# Reading a nanobody interface on a DUF5659 domain protein, swap by swap

The target is a DUF5659 domain-containing protein from Bacillales.

Target sequence: MKEHDHFLIEKDQIDELLNDGFSIGGVSENLEGTFVRFQKEAETFTLHLESPDARKYFAFLLKQRAASASSESLS

Starting nanobody sequence: QVQLVESGGALVQPGGSLRLSCAASGFGSGPKLMRWYRQAPGKEREWVAGMLSGGHNISYEDSVKGRFTISRDDARNTVYLQMNSLKPEDTAVYYCNVRRGTHYWGQGTQVTVSS

The two are predicted to dock like this:
Amino acid sequence: MKEHDHFLIEKDQIDELLNDGFSIGGVSENLEGTFVRFQKEAETFTLHLESPDARKYFAFLLKQRAASASSESLS
Amino acid sequence: QVQLVESGGALVQPGGSLRLSCAASGFGSGPKLMRWYRQAPGKEREWVAGMLSGGHNISYEDSVKGRFTISRDDARNTVYLQMNSLKPEDTAVYYCNVRRGTHYWGQGTQVTVSS
């Protein structure tokens, strides 16, 4: 699988879960990649993000969602 | 036209097994989250299992874990639910679900576990 195709697959998986209303319940990182636990009620998925661009995309989304949540909570 | 068709429901004795199928058509390509729900008489519809495209990202409701196995055949756009060690509390209408802008549901397939 080409690196770009791998990134698009991982990005689409992240987007699919977030668009379905999942929240991020945990993040861990190691030499094998970034592991993200998505939670919605009883549903739990753990995505293993291996591509560098997907890991960067996810980090950007975390910052964006944290900023939005802080604005709603603190204003 | 988007369509989901469930099949495989039957009457079985406790401890028995069934394999449900859900054929999806009209969705086009791309990743999708395919799910099974069930609804027992007088109860709200509840989530049972889900599977994200790619075959590796699977989630089960706690009471079915270890007994039910979800799988998919992407070439046939079909998701399966293998149900083993069935119990009377598994009695319900089982529904397949896919989201593409909105949630799509099949008509359901009846599973009855009774001696």
């Amino acid at each position: 699988m080409k690196e770009h195709d791998h990134f698009l697959i991982e990005k689409d998986q992240i987007d699919e879960l977030l668009n379905d209303g999942f929240s991020i319940g945990g993040v861990s990182e190691n030499l094998e990649g970034t592991f993200v636990r998505f939670q919605k009620e009883a549903e739990t998925f753990t995505l293993h993000l291996e591509s560098p661009d997907a890991r960067k995309y996810f980090a950007f989304l975390l910052k964006q969602r944290a900023a939005s949540a802080s604005s709603e909570s603190l204003s | 036209q988007v369509q989901l068709v469930e099949s495989g429901g039957a009457l079985v004795q406790p401890g028995g097994s069934l394999r449900l199928s859900c054929a999806a058509s009209g969705f086009g390509s791309g990743p999708k989250l395919m799910r099974w729900y069930r609804q027992a008489p007088g109860k709200e519809r509840e989530w049972v299992a889900g599977m994200l495209s790619g075959g590796h990202n699977i989630s089960y409701e706690d009471s079915v874990k270890g007994r039910f196995t979800i799988s998919r055949d992407d070439a046939r756009n079909t998701v399966y639910l293998q149900m083993n060690s069935l119990k009377p509390e598994d009695t319900a209408v089982y529904y397949c679900n896919v989201r593409r802008g909105t949630h799509y549901w099949g008509q359901g397939t009846q599973v009855t576990v009774s001696s």

Every structure, contact and binding effect described here is computed, not measured.

## M51F, N57Q and R99Q

Residues are numbered sequentially along each chain. In the binder's CDR2, Met51 only grazes target Phe45, while Asn57 packs against target Phe45 and Leu47. In CDR3, the Arg99 side chain hydrogen-bonds to the backbone of target Asn19 and packs on target Asp20. What happens when all three change together?

Prediction: This design scores below the starting design, which remains the best design so far. Phe51 and Gln57 keep the old contacts, but Gln99 keeps only the packing on Asp20. The lost hydrogen bond and the lost positive charge beside an acidic residue may contribute, though the three swaps are not separated.

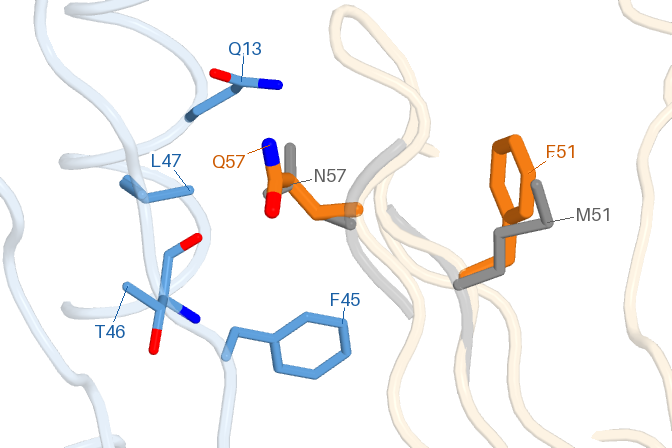
Close-up of N57Q and M51F near target Gln13, Phe45, Thr46 and Leu47, with the old side chains gray, the new ones orange and the target's residues blue. Each close-up shows one of several predicted models, with close polar atoms joined by dashes; the description keeps to bonds found in a majority of the models.

## L52K

Binder Leu52, in CDR2, packs on target Gln13, Glu16 and Leu17. Can a long, charged lysine take its place?

Prediction: The swap is strongly disfavored by the calculation, and the starting design stays the best so far. No reliable bound model comes out, so there are no new contacts to compare. A likely reason is that lysine's charge is poorly suited to a spot beside greasy Leu17, even with Glu16 nearby.

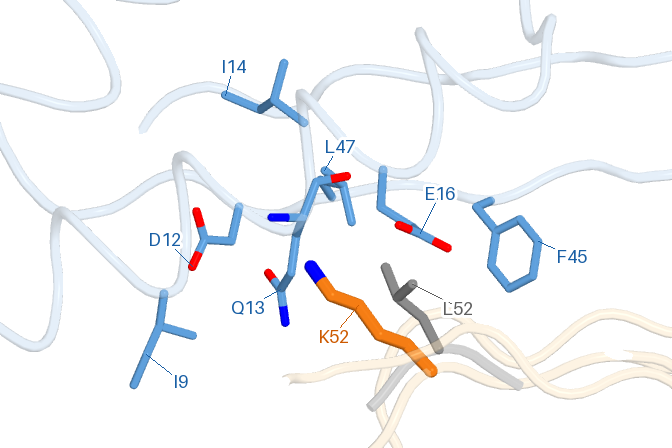
Close-up of L52K, laid onto the earlier design's pose, near target Gln13, Glu16, Phe45 and Leu47.

## S59R

Binder Ser59, at the end of CDR2, uses its side chain to hydrogen-bond to the backbone of target Thr44, and it also packs on target Phe45. Would a much larger, charged arginine do better?

Prediction: Far from it: S59R is predicted to destabilize the complex by a wide margin, and the starting design is kept. The modelled pose is too uncertain to read contacts from. Arginine's bulk, where a small side chain sat, is a plausible cause.

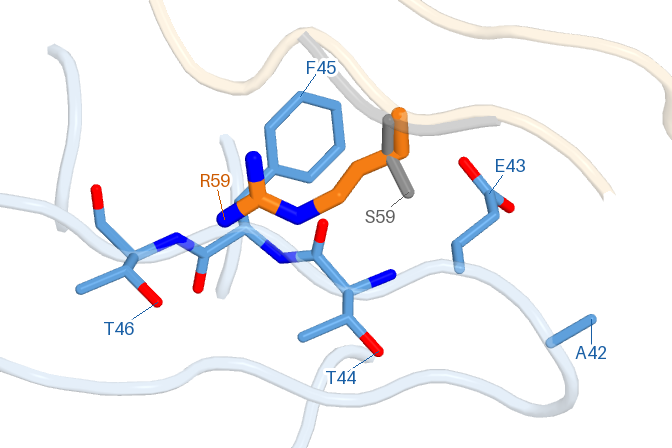
Close-up of S59R, laid onto the earlier design's pose, near target Glu43, Thr44 and Phe45.

## L52G, S53P and R99V

Three binder positions change at once. Leu52 packs on target Gln13, Glu16 and Leu17; its neighbor Ser53 makes a backbone hydrogen bond to target Gln13; Arg99 bonds to the Asn19 backbone and packs on Asp20. Can the interface absorb glycine, proline and valine here?

Prediction: The triple swap underperforms in silico by a large margin, leaving the starting design in place. Again there is no trustworthy pose. Glycine removes a greasy side chain, proline restricts the backbone and valine removes a charge; any of these could hurt, and the design cannot say which matters most.

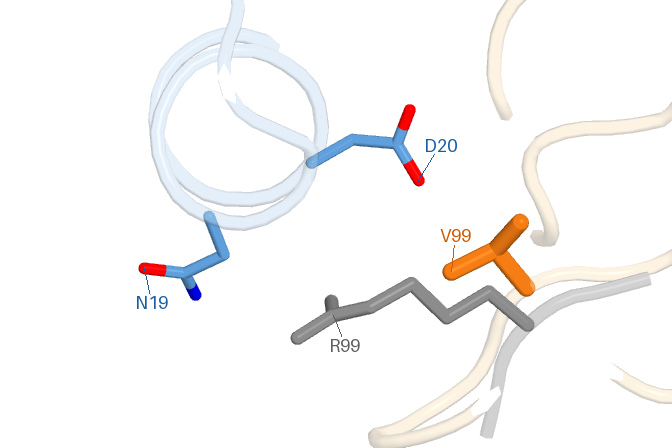
Close-up of R99V, laid onto the earlier design's pose, near target Asn19 and Asp20.

## S59L

Back to binder Ser59 alone, with its side-chain hydrogen bond to the Thr44 backbone and its packing on target Phe45. Leucine is greasy and uncharged. Does that suit a neighbor like Phe45?

Prediction: S59L scores far below the starting design, which is still the best so far. The calculation gives no dependable contacts for Leu59. Leucine cannot make the side-chain hydrogen bond and is bulkier than serine, so a greasy neighbor alone does not seem to be enough.

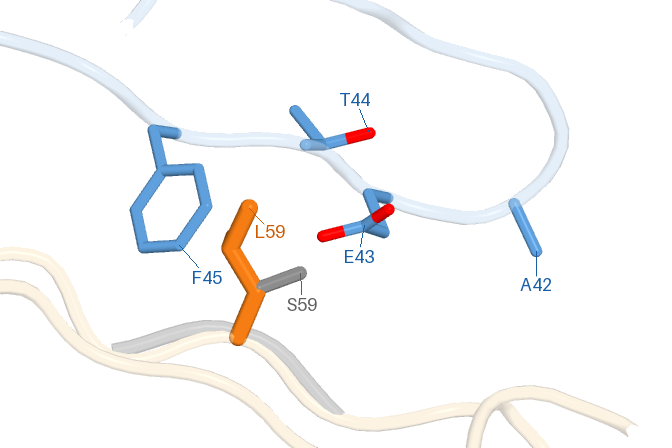
Close-up of S59L, laid onto the earlier design's pose, near target Glu43, Thr44 and Phe45.

## R35K, S59R and R99K

Binder Arg35, in CDR1, forms salt bridges with target Asp20 and Glu43, although target Lys40, of like charge, is close. Ser59 and Arg99 hold the contacts already described. Two swaps keep a positive charge, and the third is S59R. How does the set fare?

Prediction: It is disfavored by the calculation, and heavily; the starting design carries on. No pose can be relied upon. Since S59R alone gives a similarly large loss, this result says little about lysine at positions 35 or 99.

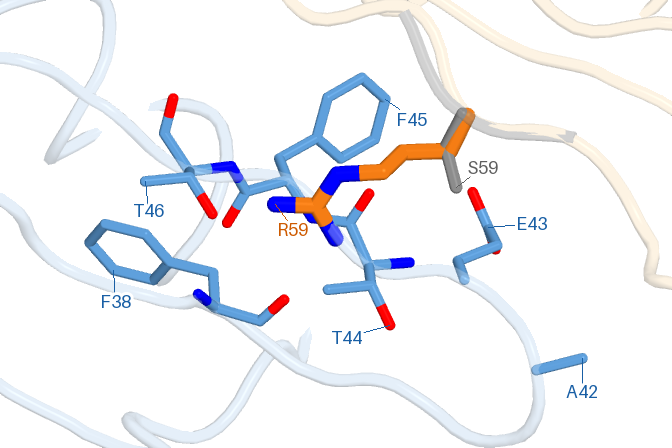
Close-up of S59R, laid onto the earlier design's pose, near target Glu43, Thr44, Phe45 and Thr46.

## K32I

Binder Lys32, in CDR1, just grazes target Glu16. Isoleucine gives up the charge for a compact, greasy side chain. Is that a good trade next to an acidic residue?

Prediction: Yes, K32I outperforms the starting design in silico and becomes the best design so far. Ile32 now packs on target Asp12, Gln13 and Glu16. The likely gain is closer packing, which seems to outweigh the loss of a charge that formed no salt bridge in the model.

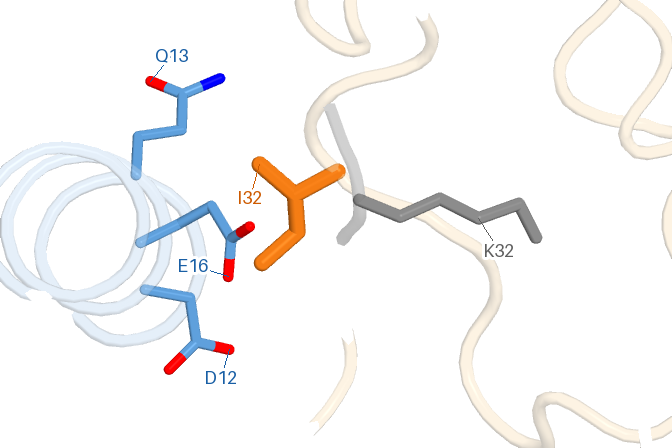
Close-up of K32I near target Asp12, Gln13 and Glu16.

## I32L, L52K and R99N

In the best design so far, binder Ile32 packs on target Asp12, Gln13 and Glu16, and Leu52 on Leu17 and Phe45. Arg99 now has a salt bridge with Glu16 besides its bond to the Asn19 backbone and its packing on Asn19 and Asp20. What do these three swaps do together?

Prediction: They score far below the best design so far, which keeps its place. The contacts cannot be modelled with confidence. L52K caused a large loss by itself in the starting design, so leucine at 32 and asparagine at 99 remain untested on their own.

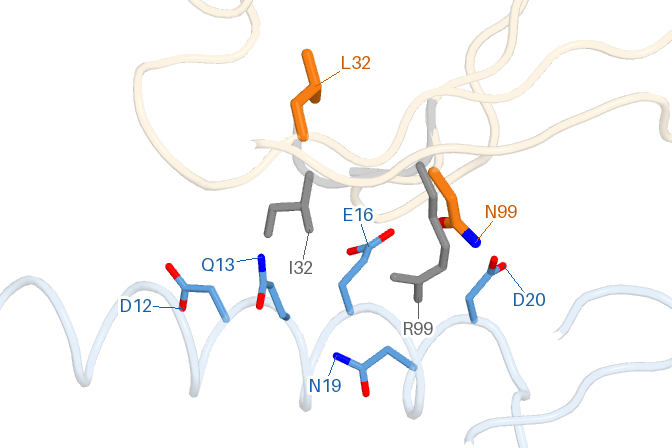
Close-up of R99N and I32L, laid onto the earlier design's pose, near target Asp12, Gln13, Glu16, Asn19 and Asp20.

## I32R, S59G and R99I

The same CDR1 and CDR3 positions change again: Ile32, with its packing on Asp12, Gln13 and Glu16, becomes arginine, and Arg99, with its Glu16 salt bridge, becomes isoleucine. Ser59, bonded to the Thr44 backbone, becomes glycine. Can charge and grease trade places?

Prediction: The exchange is predicted to destabilize the complex severely, so the K32I design remains the best. Its pose is unreliable. Glycine has no side chain to replace serine's hydrogen bond, and isoleucine cannot form a salt bridge, but the separate costs are unknown.

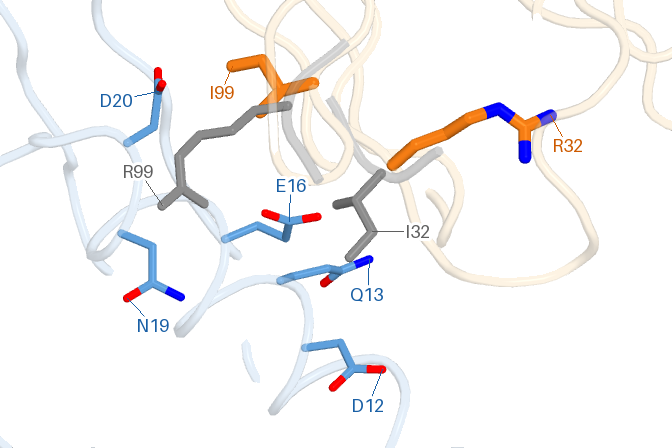
Close-up of R99I and I32R near target Asp12, Gln13, Glu16, Asn19 and Asp20.

## L33M, G50A and R99G

Binder Leu33, in CDR1, packs on target Phe45, and Gly50, in CDR2, barely meets the same residue. Arg99 has its salt bridge with Glu16 and its contacts with Asn19 and Asp20. What follows when the first two side chains grow and the third disappears?

Prediction: This design underperforms the best design so far in silico, and is not carried forward. Met33 moves to target Leu17 and Phe22, and Ala50 packs on Phe45, but Gly99 has no steady contact and the unchanged Ile32 loses all its packing. Losing the arginine side chain is one plausible contributor.

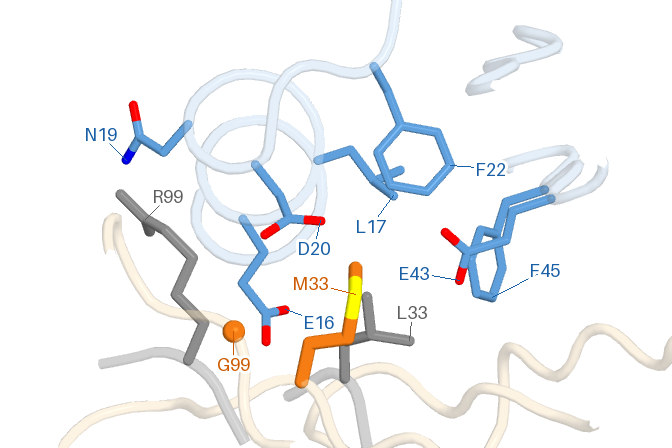
Close-up of L33M and R99G near target Glu16, Leu17, Asn19, Asp20, Phe22 and Phe45.

## L33K, L52V and R99H

Binder Leu33 packs on target Phe45, Leu52 on Leu17 and Phe45, and Arg99 pairs with Glu16 while bonding to the Asn19 backbone. The swaps bring in a charge, a shorter greasy side chain and a histidine. Does the interface hold?

Prediction: Not in the calculation, which strongly disfavors the trio; the K32I design stays on top. No firm contacts emerge. Lysine beside an aromatic, greasy neighbor is a reasonable suspect, but it was not tested alone.

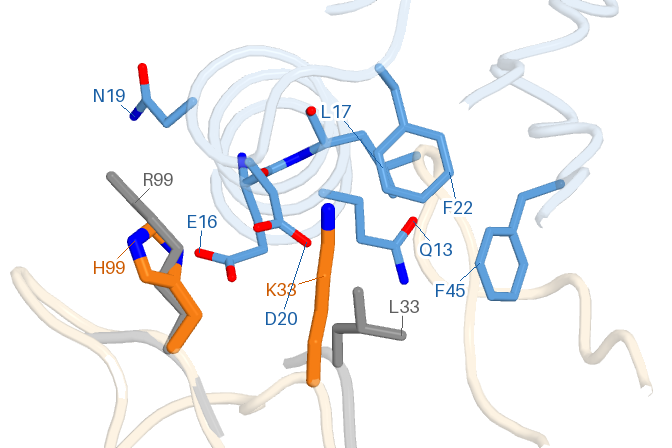
Close-up of R99H and L33K, laid onto the earlier design's pose, near target Glu16, Leu17, Asn19, Asp20 and Phe45.

## N57T, S59Y and R99Q

In CDR2, binder Asn57 packs on target Phe45, and Ser59 does the same while bonding to the Thr44 backbone. Arg99 holds its Glu16 salt bridge. Could tyrosine, aromatic and able to hydrogen-bond, replace serine in this company?

Prediction: The combination falls far below the best design so far, which is retained. There is no confident model to inspect. Tyrosine's size at position 59 may be a problem, and glutamine has no charge for the salt bridge; the shares cannot be divided.

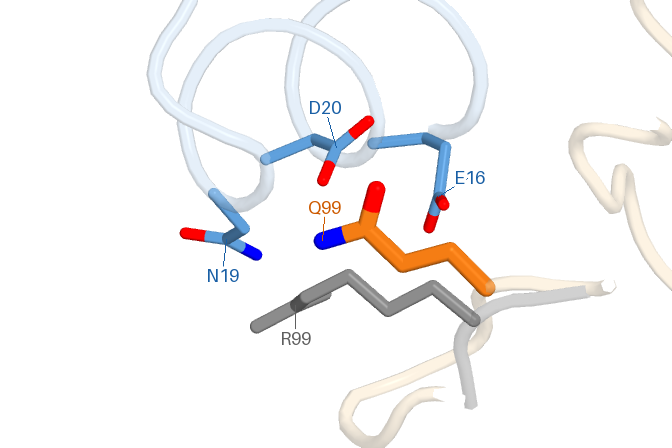
Close-up of R99Q, laid onto the earlier design's pose, near target Glu16, Asn19 and Asp20.

## S53T, I58K and S59N

Binder Ser53 makes its backbone hydrogen bond to target Gln13, Ile58 lightly touches Thr44 and Phe45, and Ser59 bonds to the Thr44 backbone and packs on Phe45. Are these milder CDR2 swaps tolerated?

Prediction: They score below the best design so far, which does not change. Thr53 adds a second hydrogen bond to Gln13, and Asn59 keeps the bond to the Thr44 backbone but loses its packing on Phe45. That lost packing may matter, as may the new charge at 58.

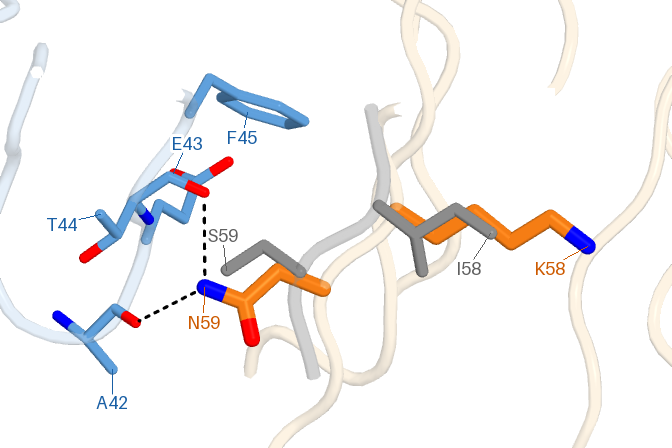
Close-up of S59N and I58K near target Glu43, Thr44 and Phe45.

## L33I, L52I and N57A

Binder Leu33 packs on target Phe45, Leu52 on Leu17 and Phe45, and Asn57 on Phe45. Two leucines become isoleucine, and a polar asparagine becomes a small alanine. Do such modest changes register?

Prediction: They do: the trio is favored by the calculation and becomes the best design so far. Ile33 packs on target Glu16, Leu17 and Asp20; Ile52 reaches Gln13, Leu17, Phe45 and Leu47; Ala57 stays on Phe45. Unchanged binder Arg100 gains a salt bridge with Asp12, and Gly101 a backbone hydrogen bond to Glu16. Broader greasy packing is a likely reason, with credit shared among the swaps.

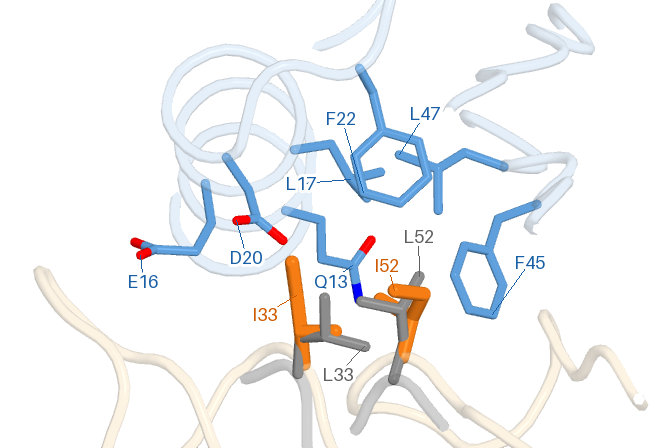
Close-up of L52I and L33I near target Gln13, Glu16, Leu17, Asp20, Phe45 and Leu47.

## I32T

Binder Ile32 packs on target Asp12, Gln13 and Glu16. Threonine has a similar branched shape but is smaller and more polar. Is shape enough?

Prediction: Apparently not, as I32T is predicted to destabilize the complex by a large margin and is set aside. Thr32 still packs on Gln13 and Glu16 but leaves Asp12, and the Arg100 salt bridge and Gly101 backbone bond vanish too. Position 32 seems to need isoleucine's greasier bulk.

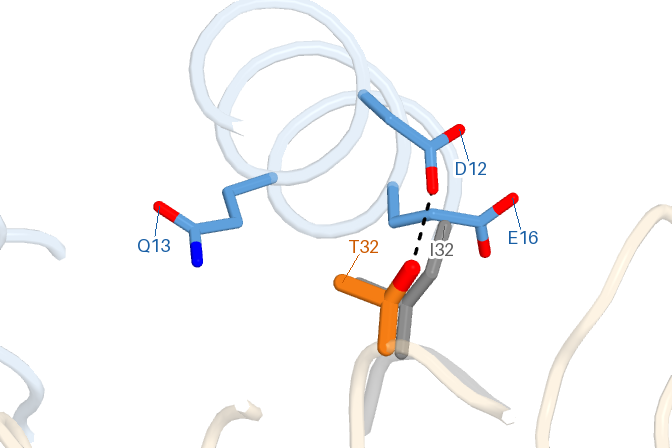
Close-up of I32T near target Asp12, Gln13 and Glu16.

## S53Y, G55S and R99K

Binder Ser53 bonds to target Gln13 through its backbone, and Gly55 has no steady contact. Arg99 forms salt bridges with Glu16 and Asp20, bonds to the Asn19 backbone and packs on Asp20. What do tyrosine, serine and lysine bring?

Prediction: Together they outperform the best design so far in silico and take its place. Tyr53 keeps the backbone bond, Ser55 brushes Gln13 and Leu47, and unchanged Gly54 gains a backbone bond to Gln13. Lys99 keeps the Glu16 salt bridge, a hydrogen bond to Asn19 and the packing on Asp20, but not the Asp20 salt bridge. Retaining a positive charge at 99 probably helps; the source of the gain is not isolated.

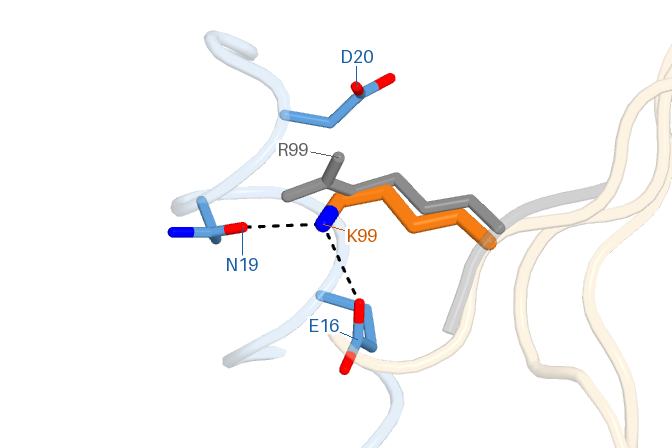
Close-up of R99K near target Glu16, Asn19 and Asp20.

## I52P, I58V and S59V

Binder Ile52 packs on target Gln13, Leu17, Phe45 and Leu47; Ile58 lightly touches Thr44 and Phe45; Ser59 bonds to the Thr44 backbone and packs on Phe45. Can proline and two valines stand in?

Prediction: The set scores far below the best design so far, which stands. Its pose is not dependable. Valine at 59 cannot make serine's side-chain hydrogen bond, and proline is a rigid substitute at 52; either could contribute.

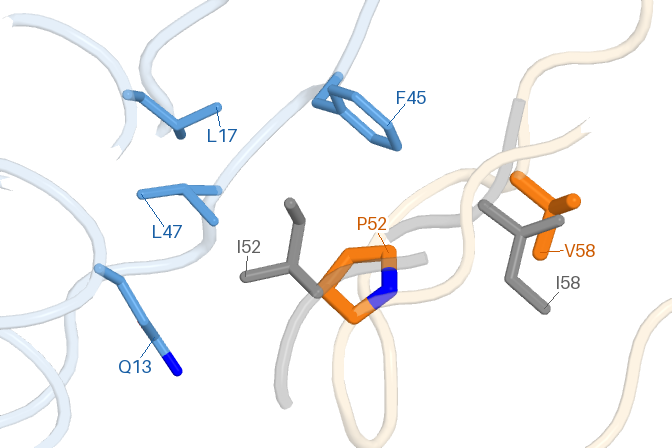
Close-up of I52P and I58V, laid onto the earlier design's pose, near target Gln13, Leu17, Phe45 and Leu47.

## I58L

Binder Ile58 makes only light contact with target Thr44 and Phe45. Does leucine, equally greasy and the same size, alter anything?

Prediction: Hardly: I58L scores level with the best design so far, so the existing design is kept. Leu58 has the same light contacts, which fits the small chemical change.

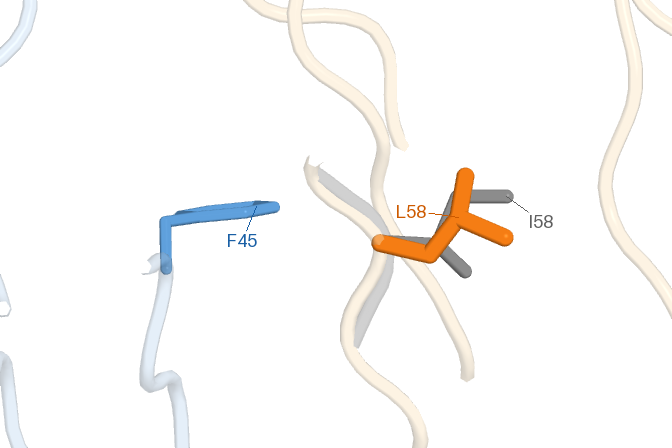
Close-up of I58L near target Phe45.

## The final design and what this target wants

The overall best is the design that added S53Y, G55S and R99K to K32I, L33I, L52I and N57A. It scores far above the starting design.

Final sequence: QVQLVESGGALVQPGGSLRLSCAASGFGSGPIIMRWYRQAPGKEREWVAGMIYGSHAISYEDSVKGRFTISRDDARNTVYLQMNSLKPEDTAVYYCNVKRGTHYWGQGTQVTVSS

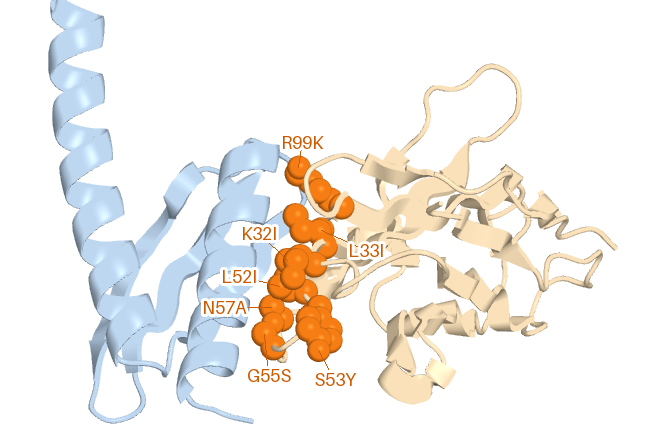
The whole final complex, with the target pale blue, the binder pale orange and the side chains that differ from the start shown as orange spheres.

The predictions favor a greasy center with polar and charged contacts around it. Binder position 32 has the clearest evidence: isoleucine beats lysine, and threonine loses heavily, each tested alone. Positions 33 and 52 appear to suit isoleucine, packing around target Leu17, though those gains came together with N57A. Lysine at 52 is best avoided.

Position 59 favors serine, small and able to bond to the Thr44 backbone. Arginine and leucine each fail there alone, and every other replacement sits in a losing combination.

Position 99 favors a positive charge near target Glu16 and Asp20. Arginine and lysine both appear in leading designs, while uncharged replacements and histidine appear only in losing sets, never alone. Arg35, with its salt bridges to Asp20 and Glu43, looks worth keeping, but has no isolated test. At 53, the backbone bond to Gln13 persists with serine, threonine or tyrosine, while position 58 tolerates isoleucine or leucine equally.